Student: The target is the cupin type-2 domain-containing protein from Candidatus Jidaibacter acanthamoeba, or possibly one domain of it: MMIVKRLENQEFKYEYGCLFRRLMPWEGTAKTSWGSGWVKLAPGEFTTPHNHSMSEIFIIISGQGTMTIGSDYTEVGKGDLIFIDANKTHHIRNTNANELLEVICIWWNN

The starting nanobody, numbered sequentially along its chain, is: DVQLQESGGGLVQAGGSLRLSCAASGSISSLYLMGWWRQAPGKEREFVARITNQGDTRLADSVKGRFTISIDSAENTLALQMNRLKPEDTAVYYCFAFRNRLYWGQGTQVTVSS

Modelled complex:
Amino acid sequence: MMIVKRLENQEFKYEYGCLFRRLMPWEGTAKTSWGSGWVKLAPGEFTTPHNHSMSEIFIIISGQGTMTIGSDYTEVGKGDLIFIDANKTHHIRNTNANELLEVICIWWNN
Amino acid sequence: DVQLQESGGGLVQAGGSLRLSCAASGSISSLYLMGWWRQAPGKEREFVARITNQGDTRLADSVKGRFTISIDSAENTLALQMNRLKPEDTAVYYCFAFRNRLYWGQGTQVTVSS
């Protein structure tokens, strides 16, 4: 049996300074030891700087911006994969005036 | 589609105030957010402020305490109140909005003389 969750159901909400949709896990599917979300940032927006005990990756699916982890930062763009170690303060900023920055994030406990 | 038109720009002395407005062709309540960017001569566009459909605001550090962003639902307009203006605030100010995609206005000139 195929299980599909459709985008048209308006599941994005503002969290952590960005438009955010939680993906996995959801009811009716396999329990996972990891979580995932879809982030949209309009020009000039940035995620709220924070840290957590989970490890995380960001996958840039559209746009470009600046990723900051601790005191280090770099420009990132479509196709880039960013590893964020546990307990590192981090945020990502949309530095492009012309397009959204869209990110799939995946996090897990060590 | 959403059409955006800025107004209220002009020439003002340092320390003065201006109020920019941005009219939207559709209902502002249907937008996720609206805001302002600016571009000074020879520089890249920079973020100024935005307000979400939940009323949450963000302003650039360079304008915090001097600028206020708001929505007038009755007039269907976005406003930027700019106080204690400085020469470095001189720029073309662009209104922007996000619904299904990004929409931009044509810009309005703000010039702050010393």

How does it sit?

Tutor: Every structure and outcome here is predicted rather than measured. The binder's CDR1 rests Tyr32 on target Leu19 and Leu33 on Ala42. In CDR2, Arg50 forms a salt bridge with target Glu45, Thr52 meets Tyr14, and Arg58 lies against Phe46, hydrogen bonding to its backbone. In CDR3, Phe98 covers target Leu19 and Leu100, and Leu102 meets Pro43 and Glu99. Framework Trp37 touches target Pro43 and Ala97, and Phe47 touches Gly44.

Student: What does Leu33Phe/Thr52Asp/Arg58Glu/Phe96Ile do?

Tutor: The first three residues contact target Ala42, Tyr14 and Phe46 respectively; Phe96 grazes Pro43. The set is predicted to be deleterious, leaving no reliable pose. New acids near target Glu45 may be repelled, though no mutation is isolated.

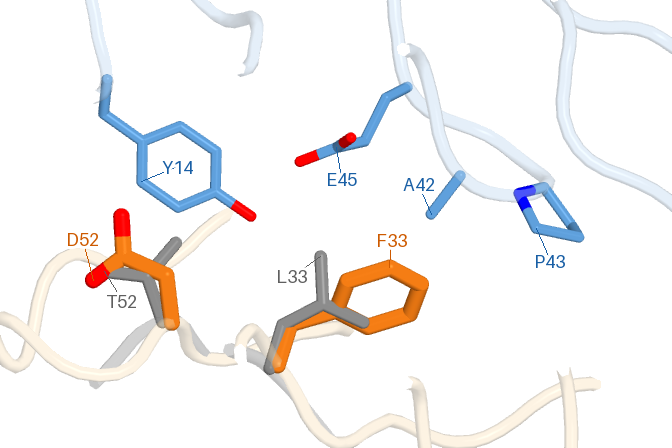
Leu33Phe/Thr52Asp near target Tyr14, Ala42 and Glu45, with old side chains gray, new ones orange and target residues blue. Dashes in these pictures mark polar contacts in a single prediction; the description keeps to bonds found in a majority of the models.

Student: And Tyr32Ser/Thr52Asn/Phe98Leu/Leu102Glu?

Tutor: These replace contacts with target Leu19, Tyr14, Leu100, Pro43 and Glu99. The variant underperforms in silico and has no dependable placement. Plausibly, Ser32 surrenders nonpolar contact and Glu102 repels target Glu99.

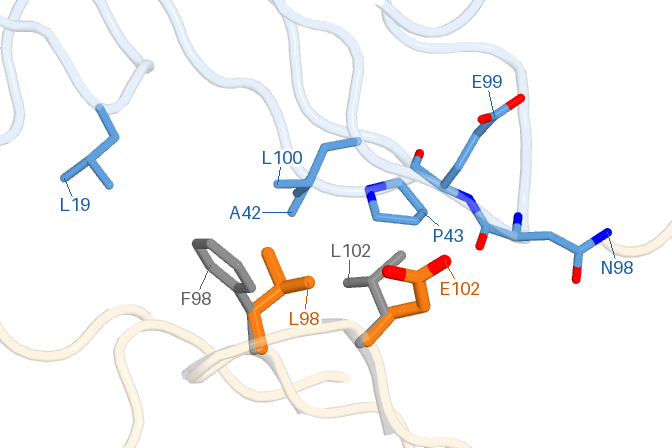
Phe98Leu/Leu102Glu near target Leu19, Pro43, Glu99 and Leu100.

Student: What about Tyr32Gly alone?

Tutor: Tyr32 lays its ring on target Leu19. With glycine, the design is less likely to bind, by the model, and its pose is uncertain. This single mutation suggests that the side chain matters.

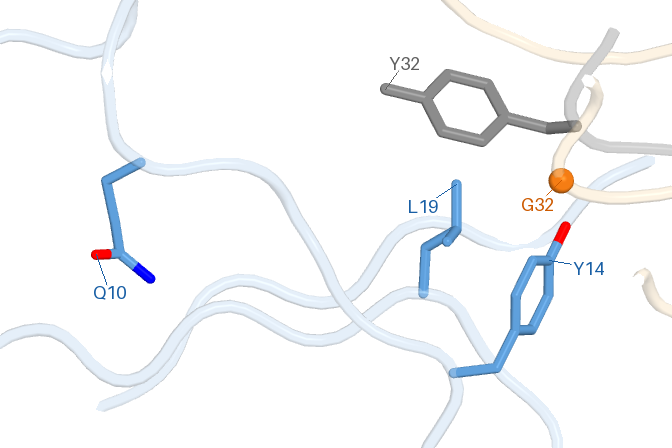
Tyr32Gly near target Tyr14 and Leu19.

Student: How does Tyr32Ile/Asn53Trp/Gln54Trp/Arg58Leu fare?

Tutor: Tyr32 and Arg58 contact target Leu19 and Phe46, while Asn53 and Gln54 skim Tyr14. The round is computed to be unfavorable, without a convincing pose. Leucine cannot make arginine's side-chain hydrogen bond, and the tryptophans may crowd CDR2.

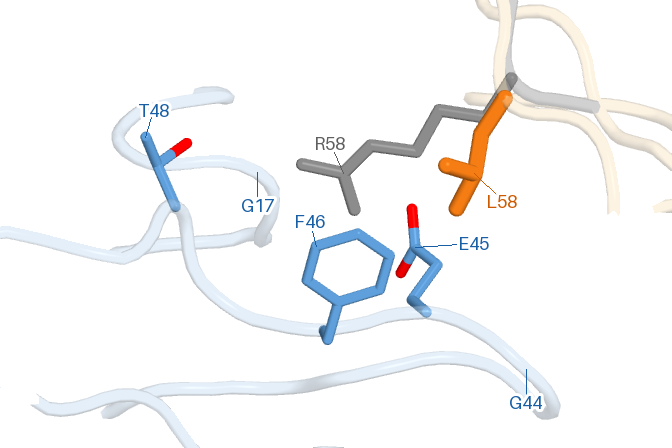
Arg58Leu near target Gly44, Glu45 and Phe46.

Student: And Tyr32Trp/Leu33Lys?

Tutor: These CDR1 neighbors rest on target Leu19 and Ala42. The modelled interaction gets weaker, and the pose is unresolved. A larger ring may not fit, or lysine's charge may suit that nonpolar spot poorly.

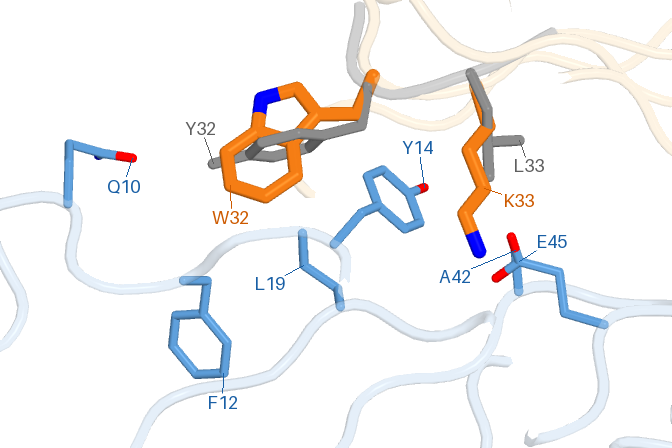
Tyr32Trp/Leu33Lys near target Tyr14, Leu19 and Ala42.

Student: What does Gln54Gly do?

Tutor: Gln54, in CDR2, only brushes target Tyr14. The mutation is predicted to be beneficial and is carried forward. Gly54 makes no steady contact, but Leu33 gains target Tyr14, Phe98 gains Ala42, and Arg58 forms a salt bridge with Glu45. Arg58 loses its hydrogen bond to target Phe46, and Phe47 leaves Gly44. Perhaps glycine's flexibility lets the binder settle differently.

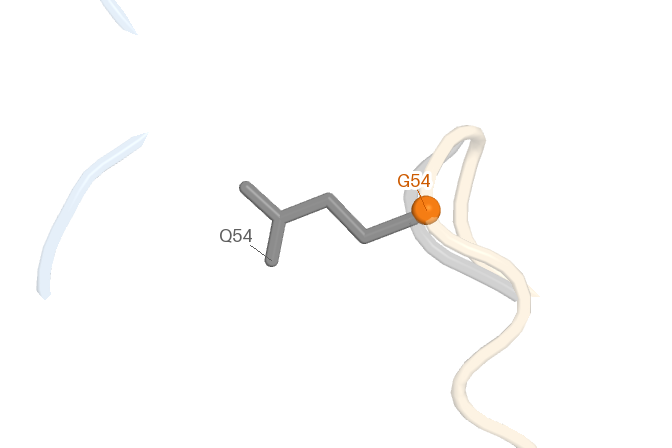
Gln54Gly, with no target residue close enough to be drawn.

Student: On that design, what about Phe98Ser?

Tutor: Phe98 now spans target Tyr14, Leu19, Ala42 and Leu100. The mutation is computed to be strongly unfavorable, with no trustworthy pose. Small, polar serine probably leaves this hydrophobic patch uncovered.

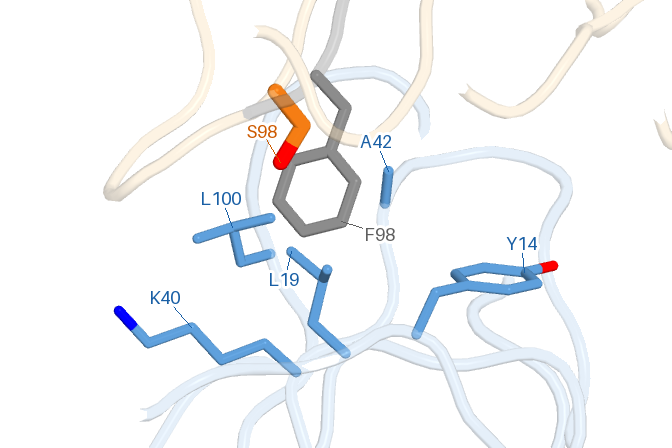
Phe98Ser near target Tyr14, Leu19, Ala42 and Leu100.

Student: And Tyr32Leu/Asn100Lys?

Tutor: Tyr32 covers target Tyr14 and Leu19; the binder's Asn100, in CDR3, grazes target Lys40 and Leu100. The pair underperforms badly in silico and cannot be placed reliably. Losing the flat ring could hurt, as could a positive charge near target Lys40.

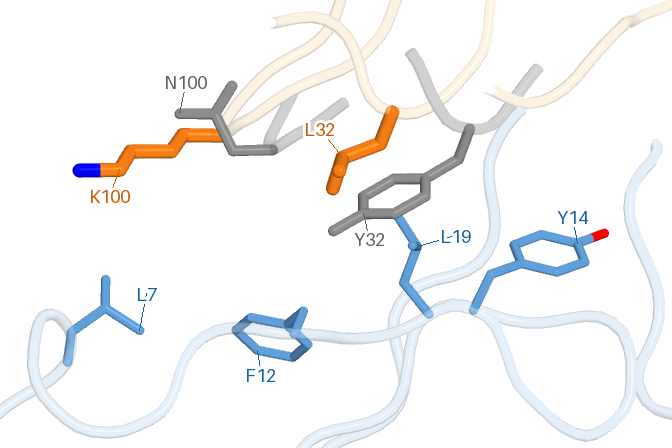
Tyr32Leu/Asn100Lys near target Phe12, Tyr14 and Leu19.

Student: How about Tyr32Phe/Arg50Tyr?

Tutor: Tyr32 lies on target Tyr14 and Leu19, and Arg50 pairs with Glu45. The modelled interaction gets much weaker, with no settled pose. Phenylalanine keeps the ring, so the lost charge is the likelier cause.

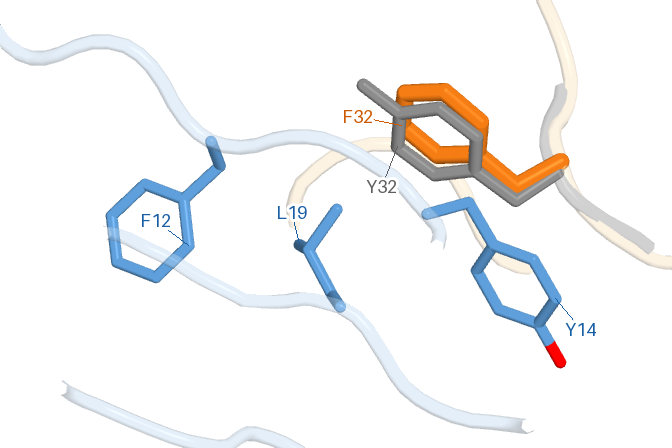
Tyr32Phe near target Phe12, Tyr14 and Leu19.

Student: What happens with Leu33Tyr/Arg50Asn/Phe98Tyr/Arg101Ser?

Tutor: Leu33 touches target Tyr14 and Glu45, Arg50 pairs with Glu45, Phe98 covers the hydrophobic patch, and Arg101 skims target Leu100. The variant is far less likely to bind, by the model, and its placement is doubtful. Asparagine cannot form the salt bridge, and the tyrosines may crowd the patch.

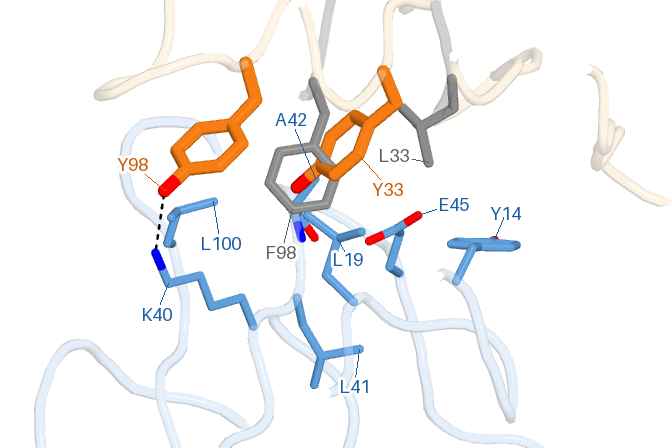
Leu33Tyr/Phe98Tyr near target Tyr14, Leu19, Ala42 and Glu45.

Student: And Leu33Phe/Arg58Gln/Phe98Asn/Leu102Ile?

Tutor: Leu33 and Phe98 share target Tyr14, Arg58 pairs with Glu45, and Leu102 nestles against Ala42, Pro43, Glu99 and Leu100. This is predicted to be strongly deleterious; no firm pose emerges. Losing a charge and making the binder's position 98 polar could both contribute.

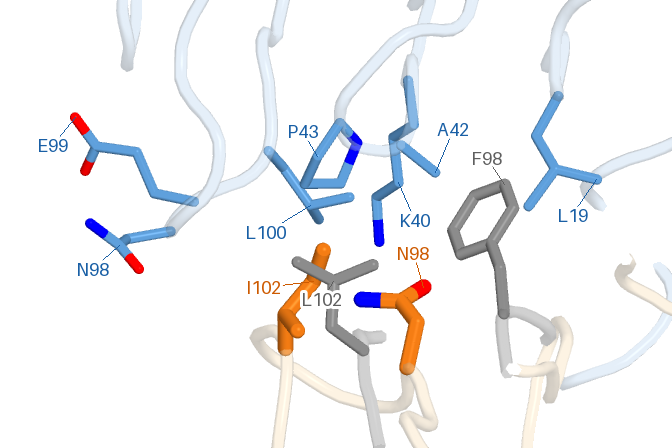
Phe98Asn/Leu102Ile near target Leu19, Ala42, Pro43 and Leu100.

Student: What of Tyr32Asn/Leu33Val/Asn100Asp/Arg101Asp?

Tutor: The CDR1 pair covers target Tyr14, Leu19 and Glu45; the CDR3 pair hardly reaches target Lys40 and Leu100. The round is computed to be very unfavorable, with an indefinite pose. Smaller CDR1 side chains probably give up packing, though the acids may also matter.

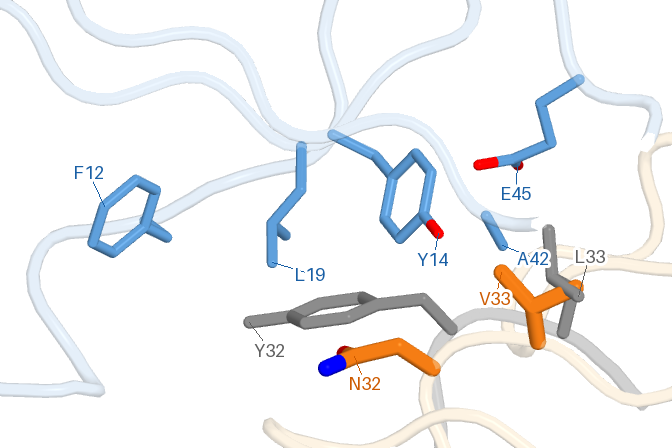
Tyr32Asn/Leu33Val near target Tyr14, Leu19 and Glu45.

Student: And Arg50Phe/Phe98Trp/Asn100Gln/Leu102Phe?

Tutor: Arg50 pairs with target Glu45, Phe98 and Leu102 flank Ala42, and Asn100 brushes Lys40. The design underperforms severely in silico, lacking a credible pose. A salt bridge is no longer possible at 50, and the larger CDR3 rings may not fit.

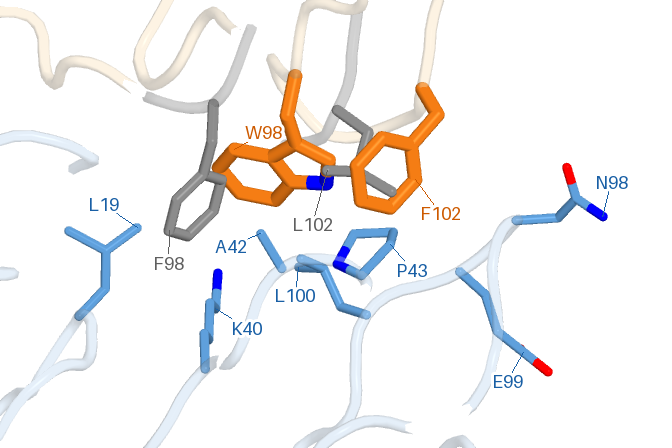
Phe98Trp/Leu102Phe near target Leu19, Ala42, Pro43 and Leu100.

Student: What about Leu102Val alone?

Tutor: Leu102 fits against target Ala42, Pro43, Glu99 and Leu100. The modelled interaction gets far weaker, and the pose becomes unreliable. Valine is hydrophobic too, but shorter and branched nearer the backbone, so reach and shape probably count.

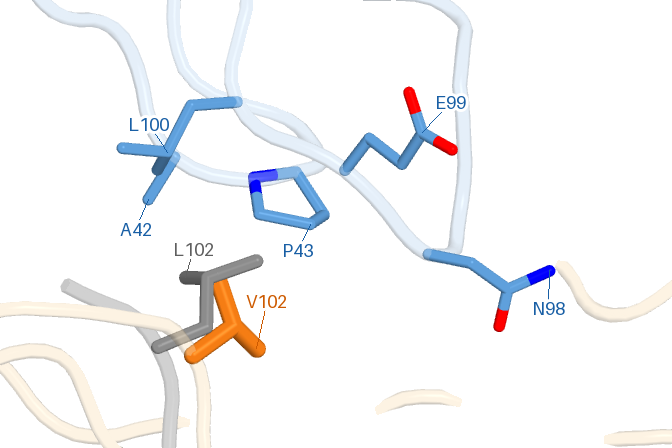
Leu102Val near target Ala42, Pro43, Glu99 and Leu100.

Student: And Leu33Met/Arg58Tyr?

Tutor: Leu33 touches target Tyr14 and Glu45; Arg58 pairs with Glu45 and leans on Phe46. The variant is much less likely to bind, by the model, with no clear placement. The missing charge is a plausible cause, but methionine is not cleared.

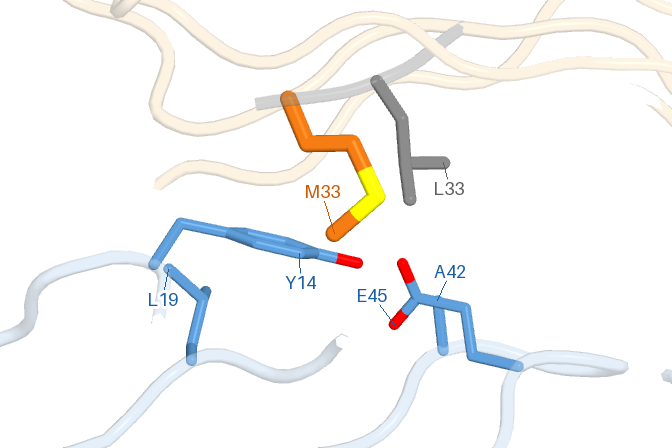
Leu33Met near target Tyr14, Ala42 and Glu45.

Student: What does Phe98Leu/Asn100Tyr do?

Tutor: Phe98 covers the hydrophobic patch, while Asn100 scarcely meets target Lys40 and Leu100. The pair outperforms the best design so far in silico and is kept. Leu98 retains target Tyr14 and Leu19. Tyr100 lies against target Asn9, Gln10 and Phe12, with a backbone hydrogen bond to Lys40. Framework Arg45 and Trp104 gain hydrogen bonds to target Asn98. The broader footprint may explain the gain, though neither mutation is isolated.

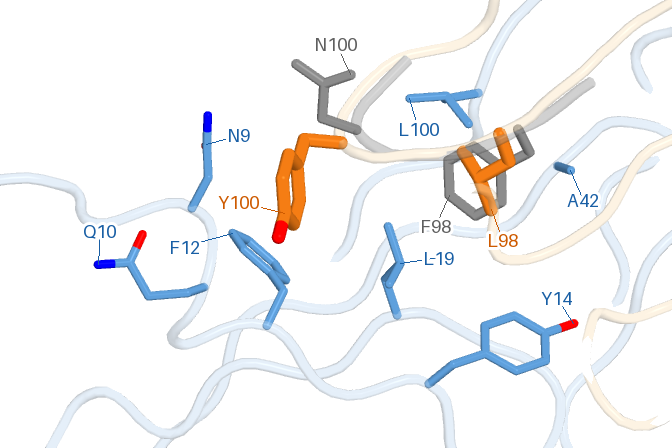
Phe98Leu/Asn100Tyr near target Asn9, Gln10, Phe12, Tyr14 and Leu19.

Student: Building on that, how about Ser29Asp/Tyr32Phe/Phe96Met/Arg101Ser?

Tutor: Ser29, in CDR1, has no steady contact, Tyr32 covers target Tyr14 and Leu19, and Phe96 and Arg101 graze Ala42 and Leu100 respectively. The set is computed to be favorable and becomes the best design so far. Phe32 keeps both contacts, so the hydroxyl seems dispensable. Asp29 and Met96 make no steady contact, Ser101 still grazes target Leu100, and Leu33 picks up Ala42. The contacts do little to explain the gain.

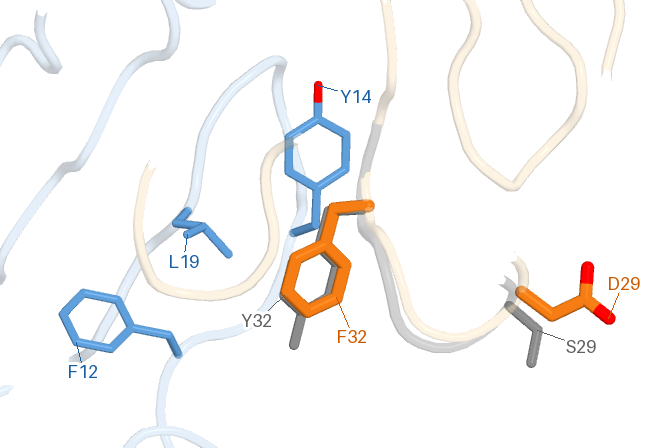
Ser29Asp/Tyr32Phe near target Phe12, Tyr14 and Leu19.

Student: And Arg50Lys/Thr52Gln?

Tutor: Arg50 both lies against target Glu45 and pairs with it; Thr52 skims Tyr14. The round is predicted to be deleterious and is dropped. Lys50 keeps the salt bridge but not the packing, and Gln52 rests on target Tyr14. Phe32 trades target Tyr14 for Phe12, Leu98 gains Leu100, and Tyr100 gains Leu7, while Leu33 loses Ala42 and Trp37 loses Gly44. Arginine's flat end may fit better, or glutamine may displace CDR1.

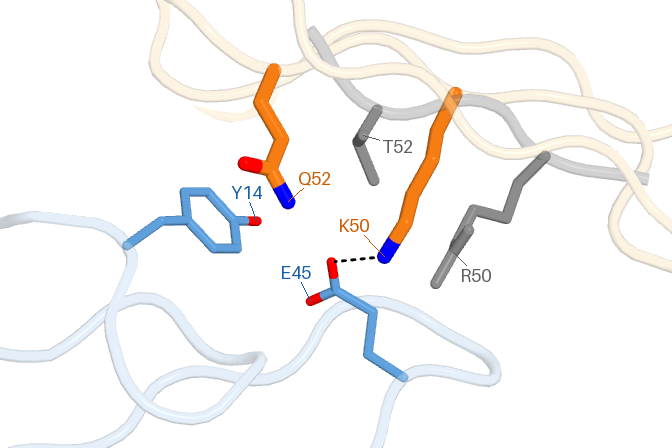
Arg50Lys/Thr52Gln near target Tyr14 and Glu45.

Student: Which design is best overall?

Tutor: The one carrying Ser29Asp/Tyr32Phe/Gln54Gly/Phe96Met/Phe98Leu/Asn100Tyr/Arg101Ser. It far outperforms the start in silico, with a confidently predicted interface: DVQLQESGGGLVQAGGSLRLSCAASGSIDSLFLMGWWRQAPGKEREFVARITNGGDTRLADSVKGRFTISIDSAENTLALQMNRLKPEDTAVYYCMALRYSLYWGQGTQVTVSS

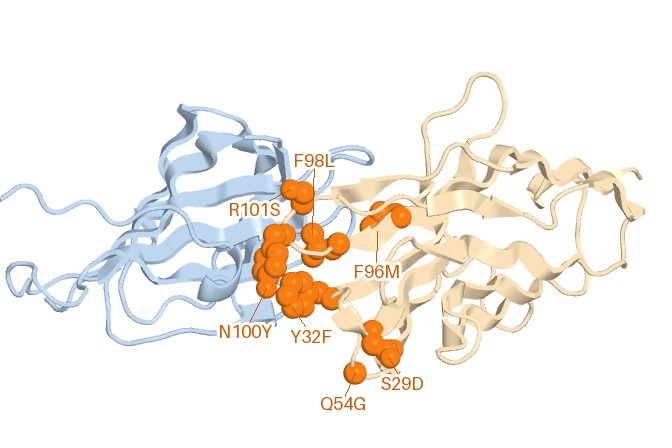
The final complex, with the target pale blue, the binder pale orange and side chains that differ from the start as orange spheres.

Student: So what does this target want from a binder?

Tutor: The predictions favor hydrophobic cover over target Tyr14 and Leu19, from a phenylalanine or tyrosine ring at binder position 32 and leucines at 33 and 98, with phenylalanine also tolerated at 98. They favor Arg50 and Arg58 around target Glu45, although Arg58, which ends up hydrogen bonding to the Gly44 backbone, sits near the like-charged target Arg93. Binder Leu102 and Trp37 cover target Pro43, Tyr100 reaches target Asn9, Gln10 and Phe12, Trp104 holds target Asn98, and glycine suits binder position 54.

Single mutations argue against stripping the side chain from binder position 32, putting a small polar residue at 98, or shortening Leu102. More tentatively, since these changes come in combinations, the predictions favor keeping both arginines and avoiding oversized rings at 32, 33, 98 and 102.